Interviewer: A proline sits within a strand of our target, the head-tail adaptor protein from an unclassified Rhizobium, at the site where a nanobody is modelled to dock.

The target sequence is: MRTDTIDPGRMTARMELEMPVDMPDGQGGTSRAFAAAGALWTLIEPRVALIAERRDETVVDVEHDVWIRHRADIAPGMRFRKGTRLFAILSAFDPDETRRYLVCRCREARS

The starting nanobody is: EVQLVESGGGLVQPGGSLRLSCAASGRTFSILSIGWFRQAPGQEREFVALITWSDGTTDYSDSAKGRFTISRDNAKNTVYLQMNSLKPEDTGVYFCAARLRGDVALSYWGQGTQVTVSS

Structure prediction before any mutation:
């Protein structure tokens, strides 16, 4: 799929956005949790070719491009959840500079 | 670097309303988002509501949806939590927390304000 031709009707995956929170632990330190920050419709595009080539020689990282409607609050350190699957947001960019969409490059947590 | 001060807590009857304030001072231009959390005695802090500084996007926990509204006043560097239809289960200390530019997480906390819902 080319970025400048995405059909919004293909955004059919429902995901929850989660953000990290550092909570005081009562011992002078903090613990990291994730809090729900809303649900949204997405398109998930796997990066299969790059990942398949690396499987033969190294630990495989599974990466996806997750398309959402444009919004200002997406940042690295957040993640998407789809059921039990977790997608750590590594970066995000506006693919055609029109502020209609955001492409989030994500790594899927595997274990 | 940022200081957060909560106010507006108090004692209220079930079904009543309160409006909490979170006043921010210091390096407020660095704020990305402010959220409200609450902690009942013997329990962990739980998320209530979040507002994103740049575009005003809001998010709520399931328990807050439909009853609570988070908003902000840029002129006063203040975030509000309007709490309606209060229940005894809403009793606790309410904290605001901020995420600043350069941080991964919400890490800057106020000292909290007590909300008690009882007859």
């Amino acid at each position: 799929m080319r970025t400048d031709t995405i059909d919004p009707g293909r955004m059919t995956a429902r995901m929850e956005l989660e953000m990290p929170v550092d909570m005081p632990d009562g011992q002078g330190g903090t613990s990291r949790a994730f809090a729900a920050a809303g649900a949204l419709w997405t398109l998930i595009e796997p990066r299969v070719a790059l990942i398949a080539e690396r499987r033969d020689e190294t630990v495989v990282d599974v990466e996806h491009d997750v398309w959402i409607r444009h919004r200002a609050d997406i940042a690295p350190g957040m993640r998407f959840r789809k059921g039990t699957r977790l997608f750590a947001i590594l970066s995000a960019f506006d693919p055609d500079e029109t502020r209609r969409y955001l492409v989030c490059r994500c790594r899927e947590a595997r274990s | 670097e940022v200081q957060l001060v909560e106010s507006g807590g108090g004692l209220v009857q079930p079904g009543g309303s309160l409006r909490l304030s979170c006043a921010a001072s210091g390096r407020t231009f660095s704020i990305l988002s402010i959220g409200w959390f609450r902690q009942a005695p013997g329990q962990e802090r739980e998320f209530v509501a979040l507002i994103t500084w740049s575009d005003g996007t809001t998010d709520y926990s399931d328990s807050a949806k439909g009853r609570f509204t988070i908003s902000r006043d840029n002129a006063k560097n203040t975030v509000y939590l309007q709490m309606n239809s209060l229940k005894p289960e809403d009793t606790g200390v309410y904290f605001c927390a901020a995420r600043l530019r350069g941080d991964v997480a919400l890490s800057y906390w106020g000292q909290g304000t007590q909300v008690t819902v009882s007859s």

How do they meet?

Designer: Every structure and outcome here is computed, not measured. With residues numbered sequentially rather than by an antibody scheme, the binder's CDR3 runs along the target's Met19 to Asp22, with Leu106 making backbone hydrogen bonds to that proline, Pro20, and to Asp22. CDR2 reaches the target's Gly38 and loop residue Asp73, while framework residues cover Val21 and Met23. Each mutant is built on and compared with the reference, the best design so far.

Interviewer: Does T52V+T58R make the binder stick better?

Designer: Yes, predicted binding improves greatly, and this becomes the reference. In CDR2, Val52 rests against the target's Asp73 as threonine did, and position 58 has no steady contact either way. The binder's Leu32 now meets Asp73 too. Tighter packing there may help, but neither substitution can be credited alone.

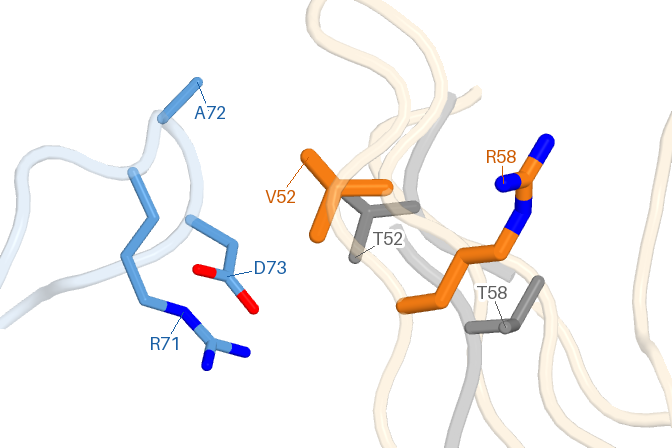
T52V+T58R near the target's Arg71, Ala72 and Asp73, with old side chains gray, new ones orange and target residues blue. Here and below, any dashes link polar atoms that lie close in one sampled model; the text counts only contacts that most of the models share.

Interviewer: Should I prioritize L50W+V104F?

Designer: No, predicted binding falls sharply. Trp50 in CDR2 keeps leucine's contact with the target's Met19, and Phe104 in CDR3 presses on Arg32 and Gly77, which valine only grazed. But the binder's Arg99 shifts its hydrogen bond from the target's Asp73 backbone to Pro76, suggesting that the added bulk displaces neighbors.

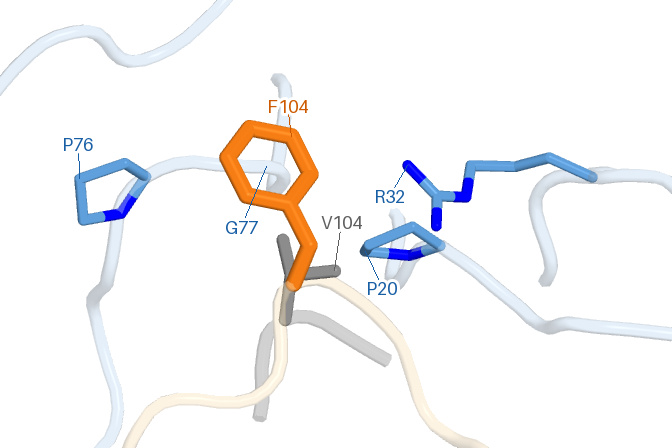
V104F beside the target's Pro20, Arg32, Pro76 and Gly77.

Interviewer: Does F29S outperform the reference?

Designer: No, the prediction is on par, so the reference stays. Neither phenylalanine nor serine at this CDR1 position touches the target steadily, which probably explains the indifference.

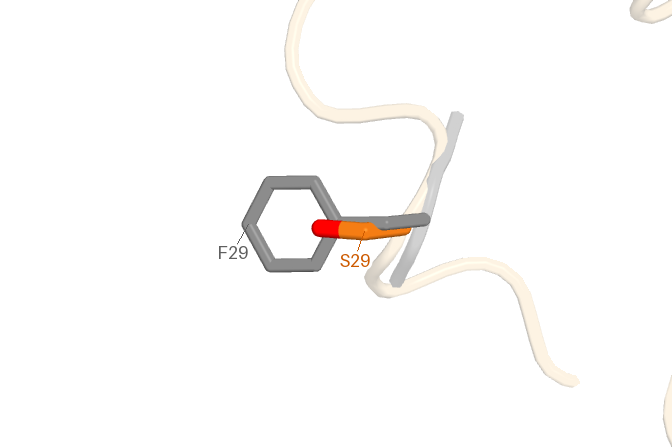
F29S, with no target residue close enough to draw.

Interviewer: Does L106E strengthen binding?

Designer: No, it is predicted to weaken it greatly, with no reliable docked structure. Leu106 lies against the target's Met19 and Val21 while its backbone pairs with the strand. Glutamate would put a charge on that greasy patch, where shedding water is costly.

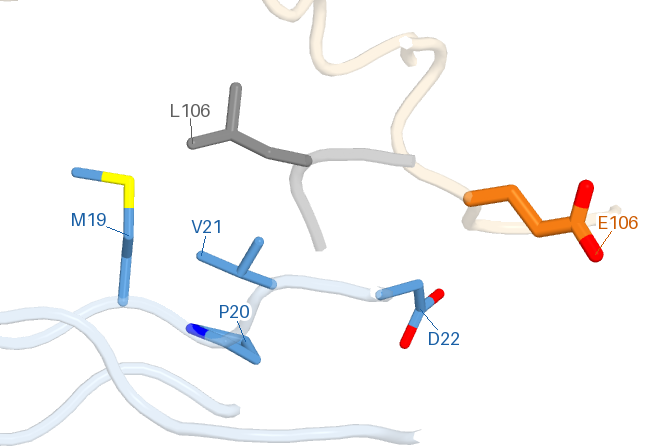
L106E laid onto the earlier pose, by the target's Met19, Pro20, Val21 and Asp22.

Interviewer: Is D55P+A105L worth making?

Designer: No, expected binding drops steeply and the placement becomes uncertain. In the reference, Asp55 in CDR2 hydrogen-bonds to the target's Ala72 backbone, and Ala105 in CDR3 sits against Pro20 and Val21. Proline cannot reproduce that bond and leucine may crowd the strand, so either could be responsible.

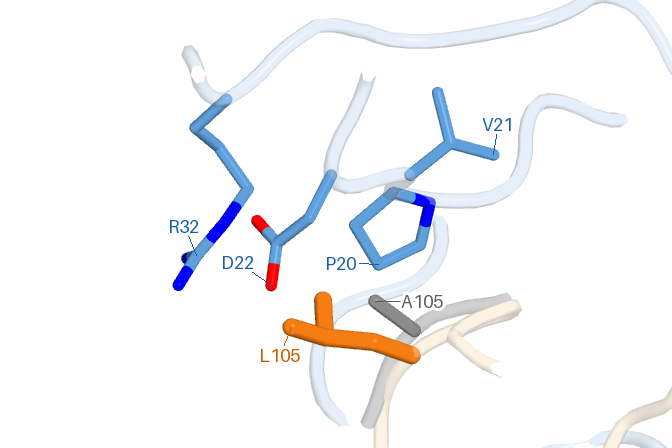
A105L beside the target's Pro20, Val21, Asp22 and Arg32.

Interviewer: Would L106N beat the reference?

Designer: No, it is predicted to fall far short, again without a dependable pose. Asparagine is neutral and near leucine's size, so charge alone cannot explain the glutamate result. The target's Met19 and Val21 seem to need a hydrophobic partner.

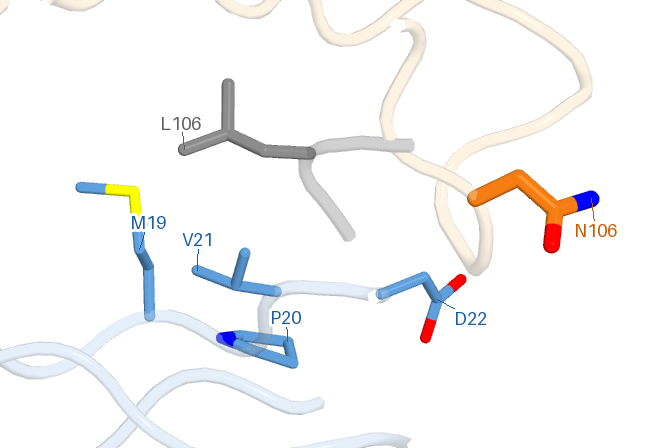
L106N laid onto the earlier pose, by the target's Met19, Pro20, Val21 and Asp22.

Interviewer: Does L32K+A105V tighten the interaction?

Designer: No, modelled binding is much worse, and no convincing complex emerges. Lysine might seem a natural partner for the target's Asp73, but it replaces the packing of Leu32 in CDR1. Valine adds branching where Ala105 meets the target's Pro20 and Val21. Their effects cannot be separated.

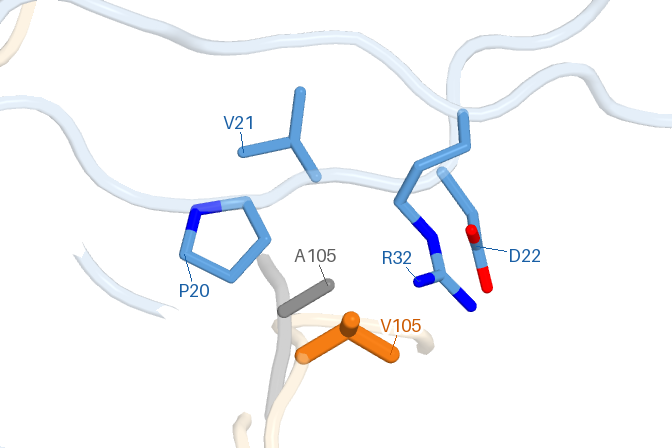
A105V beside the target's Pro20, Val21, Asp22 and Arg32.

Interviewer: Should D55T+V104I be a priority?

Designer: No, predicted binding declines sharply. Thr55 loses aspartate's bond to the target's Ala72, and Ile104, like valine, merely brushes Pro20, Pro76 and Gly77. The binder's Asp59 also leaves the target's Ala37. The missing hydrogen bond is a plausible cause, though not an isolated one.

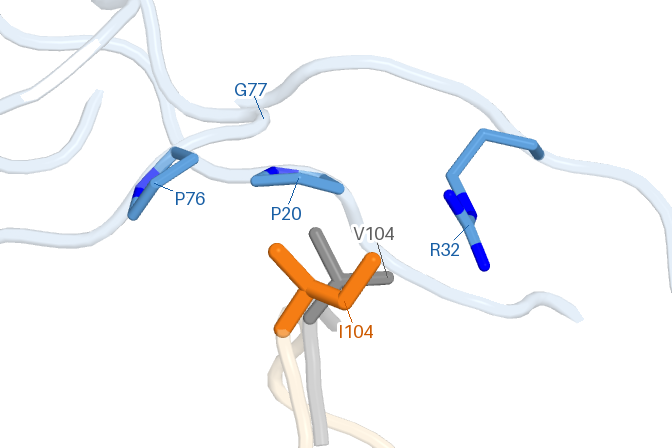
V104I near the target's Pro20, Arg32, Pro76 and Gly77.

Interviewer: Is it fair to say S107D outperforms the reference?

Designer: No, it is computed to underperform badly, with no trustworthy pose. Ser107 in CDR3 hydrogen-bonds to and rests against the target's Asp22. Aspartate would set one negative charge against another, probably turning attraction into repulsion.

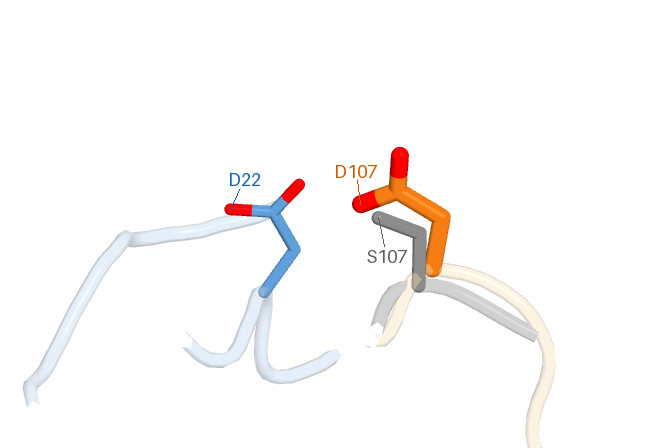
S107D laid onto the earlier pose, next to the target's Asp22.

Interviewer: Does R58T+S107A improve binding?

Designer: No, predicted binding is worse. Restoring Thr58 changes no steady contact, but Ala107 lacks the hydroxyl that bonded to the target's Asp22. The binder's Ala105 picks up contact with Asp22, while Trp109 loses the target's Pro24. I suspect the hydroxyl, although the reversion may contribute.

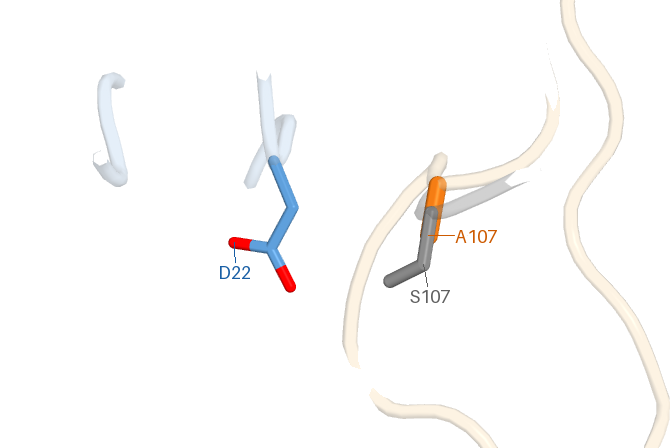
S107A next to the target's Asp22.

Interviewer: Should I put T57S forward?

Designer: No, expected binding falls a long way. Thr57 in CDR2 leans on the target's Arg71, which serine hardly reaches. Only a methyl group is removed, so it apparently matters for packing against arginine or for holding the loop's shape.

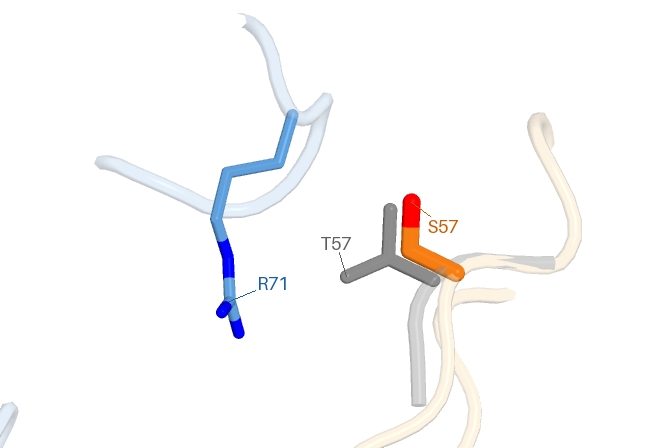
T57S next to the target's Arg71.

Interviewer: Does D55M+R99N come out ahead?

Designer: No, it is predicted to be far behind, and it docks differently. The binder's Asp55 and its CDR3 residue Arg99 bonded to the backbone of the target's Ala72 and Asp73. Now Met55 touches the target's Pro46 and Asn99 bonds to the Val60 backbone. Losing both anchors may release the loop.

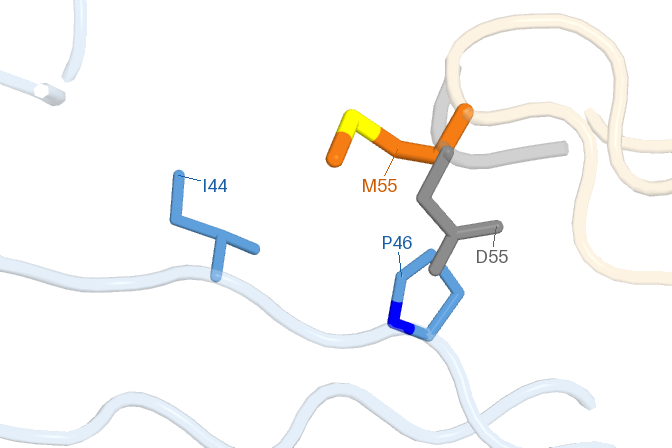
D55M near the target's Ile44 and Pro46, with the old binder laid onto the new pose.

Interviewer: Does L50M+V52P give a better grip?

Designer: No, the modelled grip is much weaker. Met50 only skims the target's Met19, where leucine packed, and Pro52 loses valine's contact with Asp73. The binder's Leu32 and Asp55 also let go of that loop, so proline may be distorting CDR2, though methionine could share the blame.

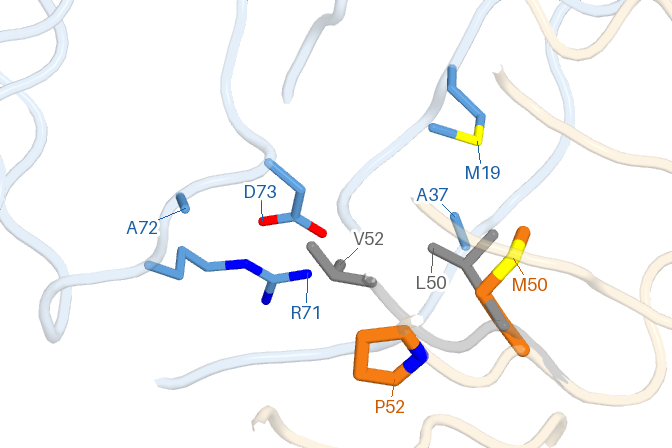
L50M+V52P near the target's Met19, Ala37, Arg71, Ala72 and Asp73.

Interviewer: Does L50Y+V104S deserve priority?

Designer: No, predicted binding falls. Tyr50 keeps the contact with the target's Met19 and adds packing and a hydrogen bond to Asp73. Ser104 is only loosely near Pro20 and Arg32, no longer grazing Pro76 and Gly77. The contacts don't clearly explain the decline.

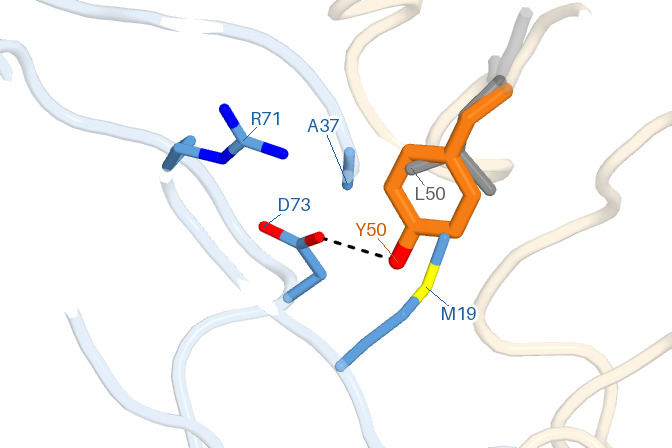
L50Y among the target's Met19, Ala37, Arg71 and Asp73.

Interviewer: Is D55E better than the reference?

Designer: No, it is predicted to be worse. Glutamate retains the bond to the target's Ala72, packs against Arg71 and Ala72, hydrogen-bonds to His70 and forms a salt bridge with the target's own Arg99. Those gains don't account for the outcome; perhaps the longer, more flexible side chain costs too much to hold in place.

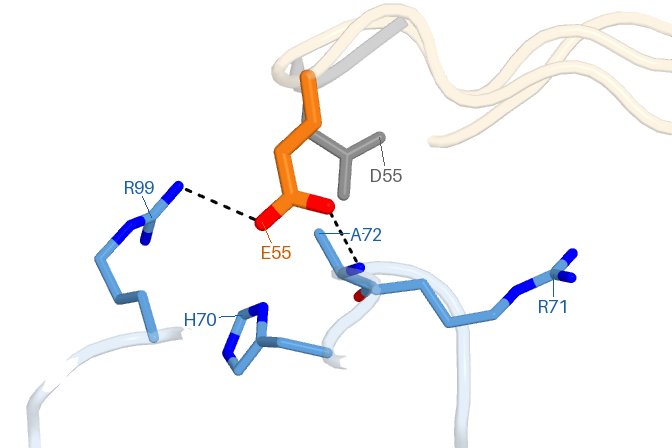
D55E with the target's His70, Arg71, Ala72 and Arg99.

Interviewer: Does L32P+V104I help the binder stick?

Designer: No, computed binding is weaker. Pro32 still touches the target's Asp73, and Ile104 sits more firmly on Pro20 than valine did, but the binder's Trp109 loses the target's Pro24. These small shifts leave the cause unclear.

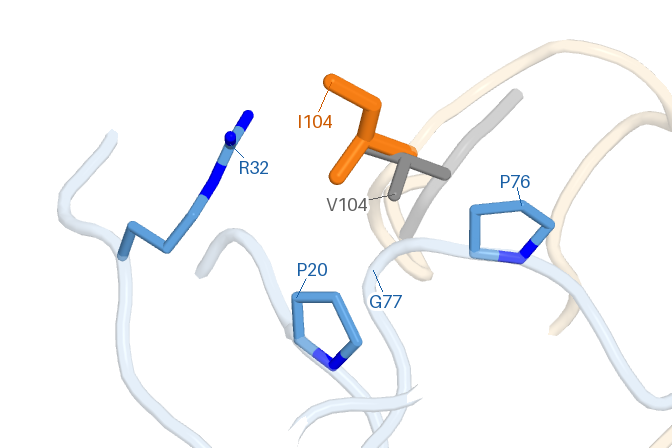
V104I beside the target's Pro20, Arg32, Pro76 and Gly77.

Interviewer: Should I prioritize D59Q?

Designer: Yes, predicted binding rises, and this becomes the reference. Asp59 in CDR2 touched the target's Ala37 and formed a salt bridge with Arg71, but lay near the negative Asp73. Neutral glutamine hydrogen-bonds to Arg71 and the Ala39 backbone and packs on Gly38, probably relieving repulsion while keeping polar partners. The binder's Asp62 gains a salt bridge with the target's Arg14, although some packing is lost, including the binder's Leu50 on Met19.

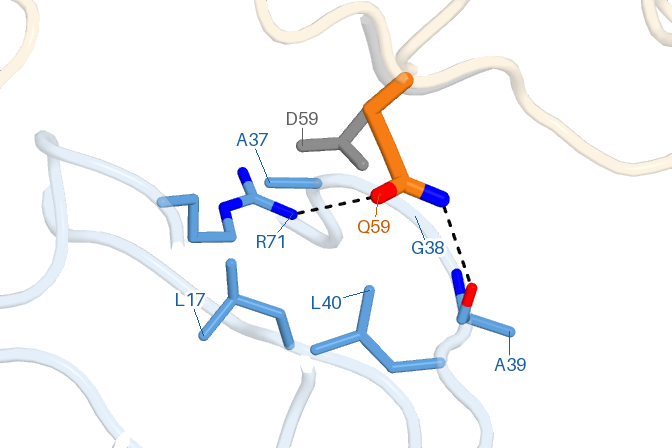
D59Q near the target's Ala37, Gly38, Ala39 and Arg71.

Interviewer: Does D55H outperform that reference?

Designer: No, it is predicted to do far worse. Histidine still touches the target's Ala72 but loses the backbone hydrogen bond. The binder's Thr57 leaves Arg71, and its Gln59 and Phe47 leave Gly38, despite some new packing elsewhere. Together with glutamate's result, this suggests that both aspartate's short reach and its bonding matter.

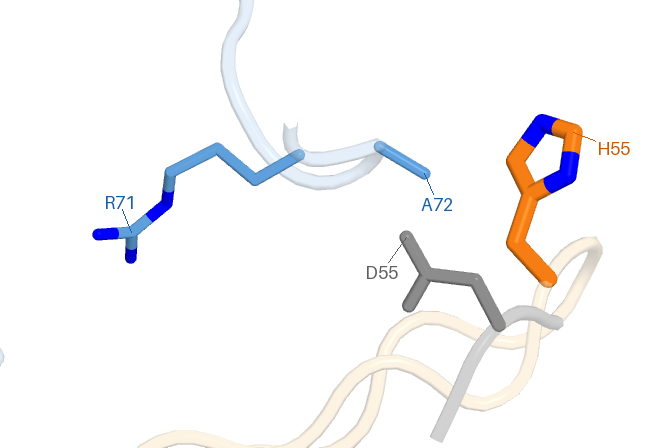
D55H beside the target's Arg71 and Ala72.

Interviewer: Which design is best overall?

Designer: The one carrying T52V+T58R+D59Q, which has a confidently modelled interface and is predicted to bind far better than the start.

Its sequence is: EVQLVESGGGLVQPGGSLRLSCAASGRTFSILSIGWFRQAPGQEREFVALIVWSDGTRQYSDSAKGRFTISRDNAKNTVYLQMNSLKPEDTGVYFCAARLRGDVALSYWGQGTQVTVSS

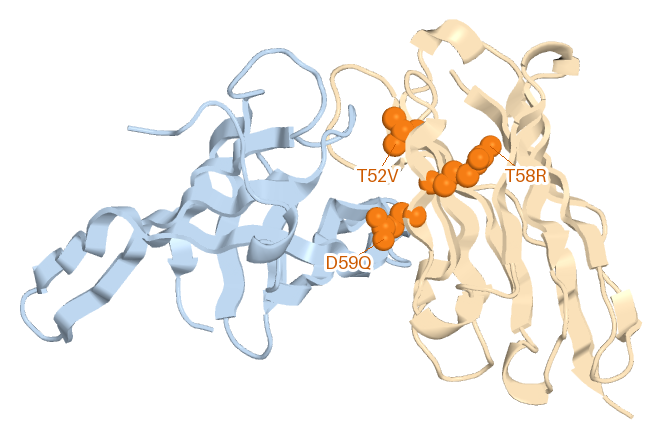
The final complex, with the target pale blue, the binder pale orange and side chains that differ from the start as orange spheres.

Interviewer: What does this target want from a binder?

Designer: The predictions favor holding two regions. Along the target's Met19 to Met23 strand, they favor hydrophobic Leu106 with its backbone pairing, a small hydroxyl at binder position 107 for Asp22, and Trp109 covering Val21 and Met23. At the target's Arg71 to Asp73 loop, they favor short Asp55 bonding to the backbone, Thr57 with its methyl group, and neutral, polar Gln59. The binder's Leu32, Val52 and Arg99 also hold that loop, and Ala105 fits against the strand, though these were only changed in pairs.

They disfavor polar side chains at binder position 106 and negative charge near the target's Asp22 or Asp73. More tentatively, they disfavor added bulk at binder positions 50, 104 and 105, and prolines at 32, 52 and 55. Extra contacts alone do not ensure better predicted binding.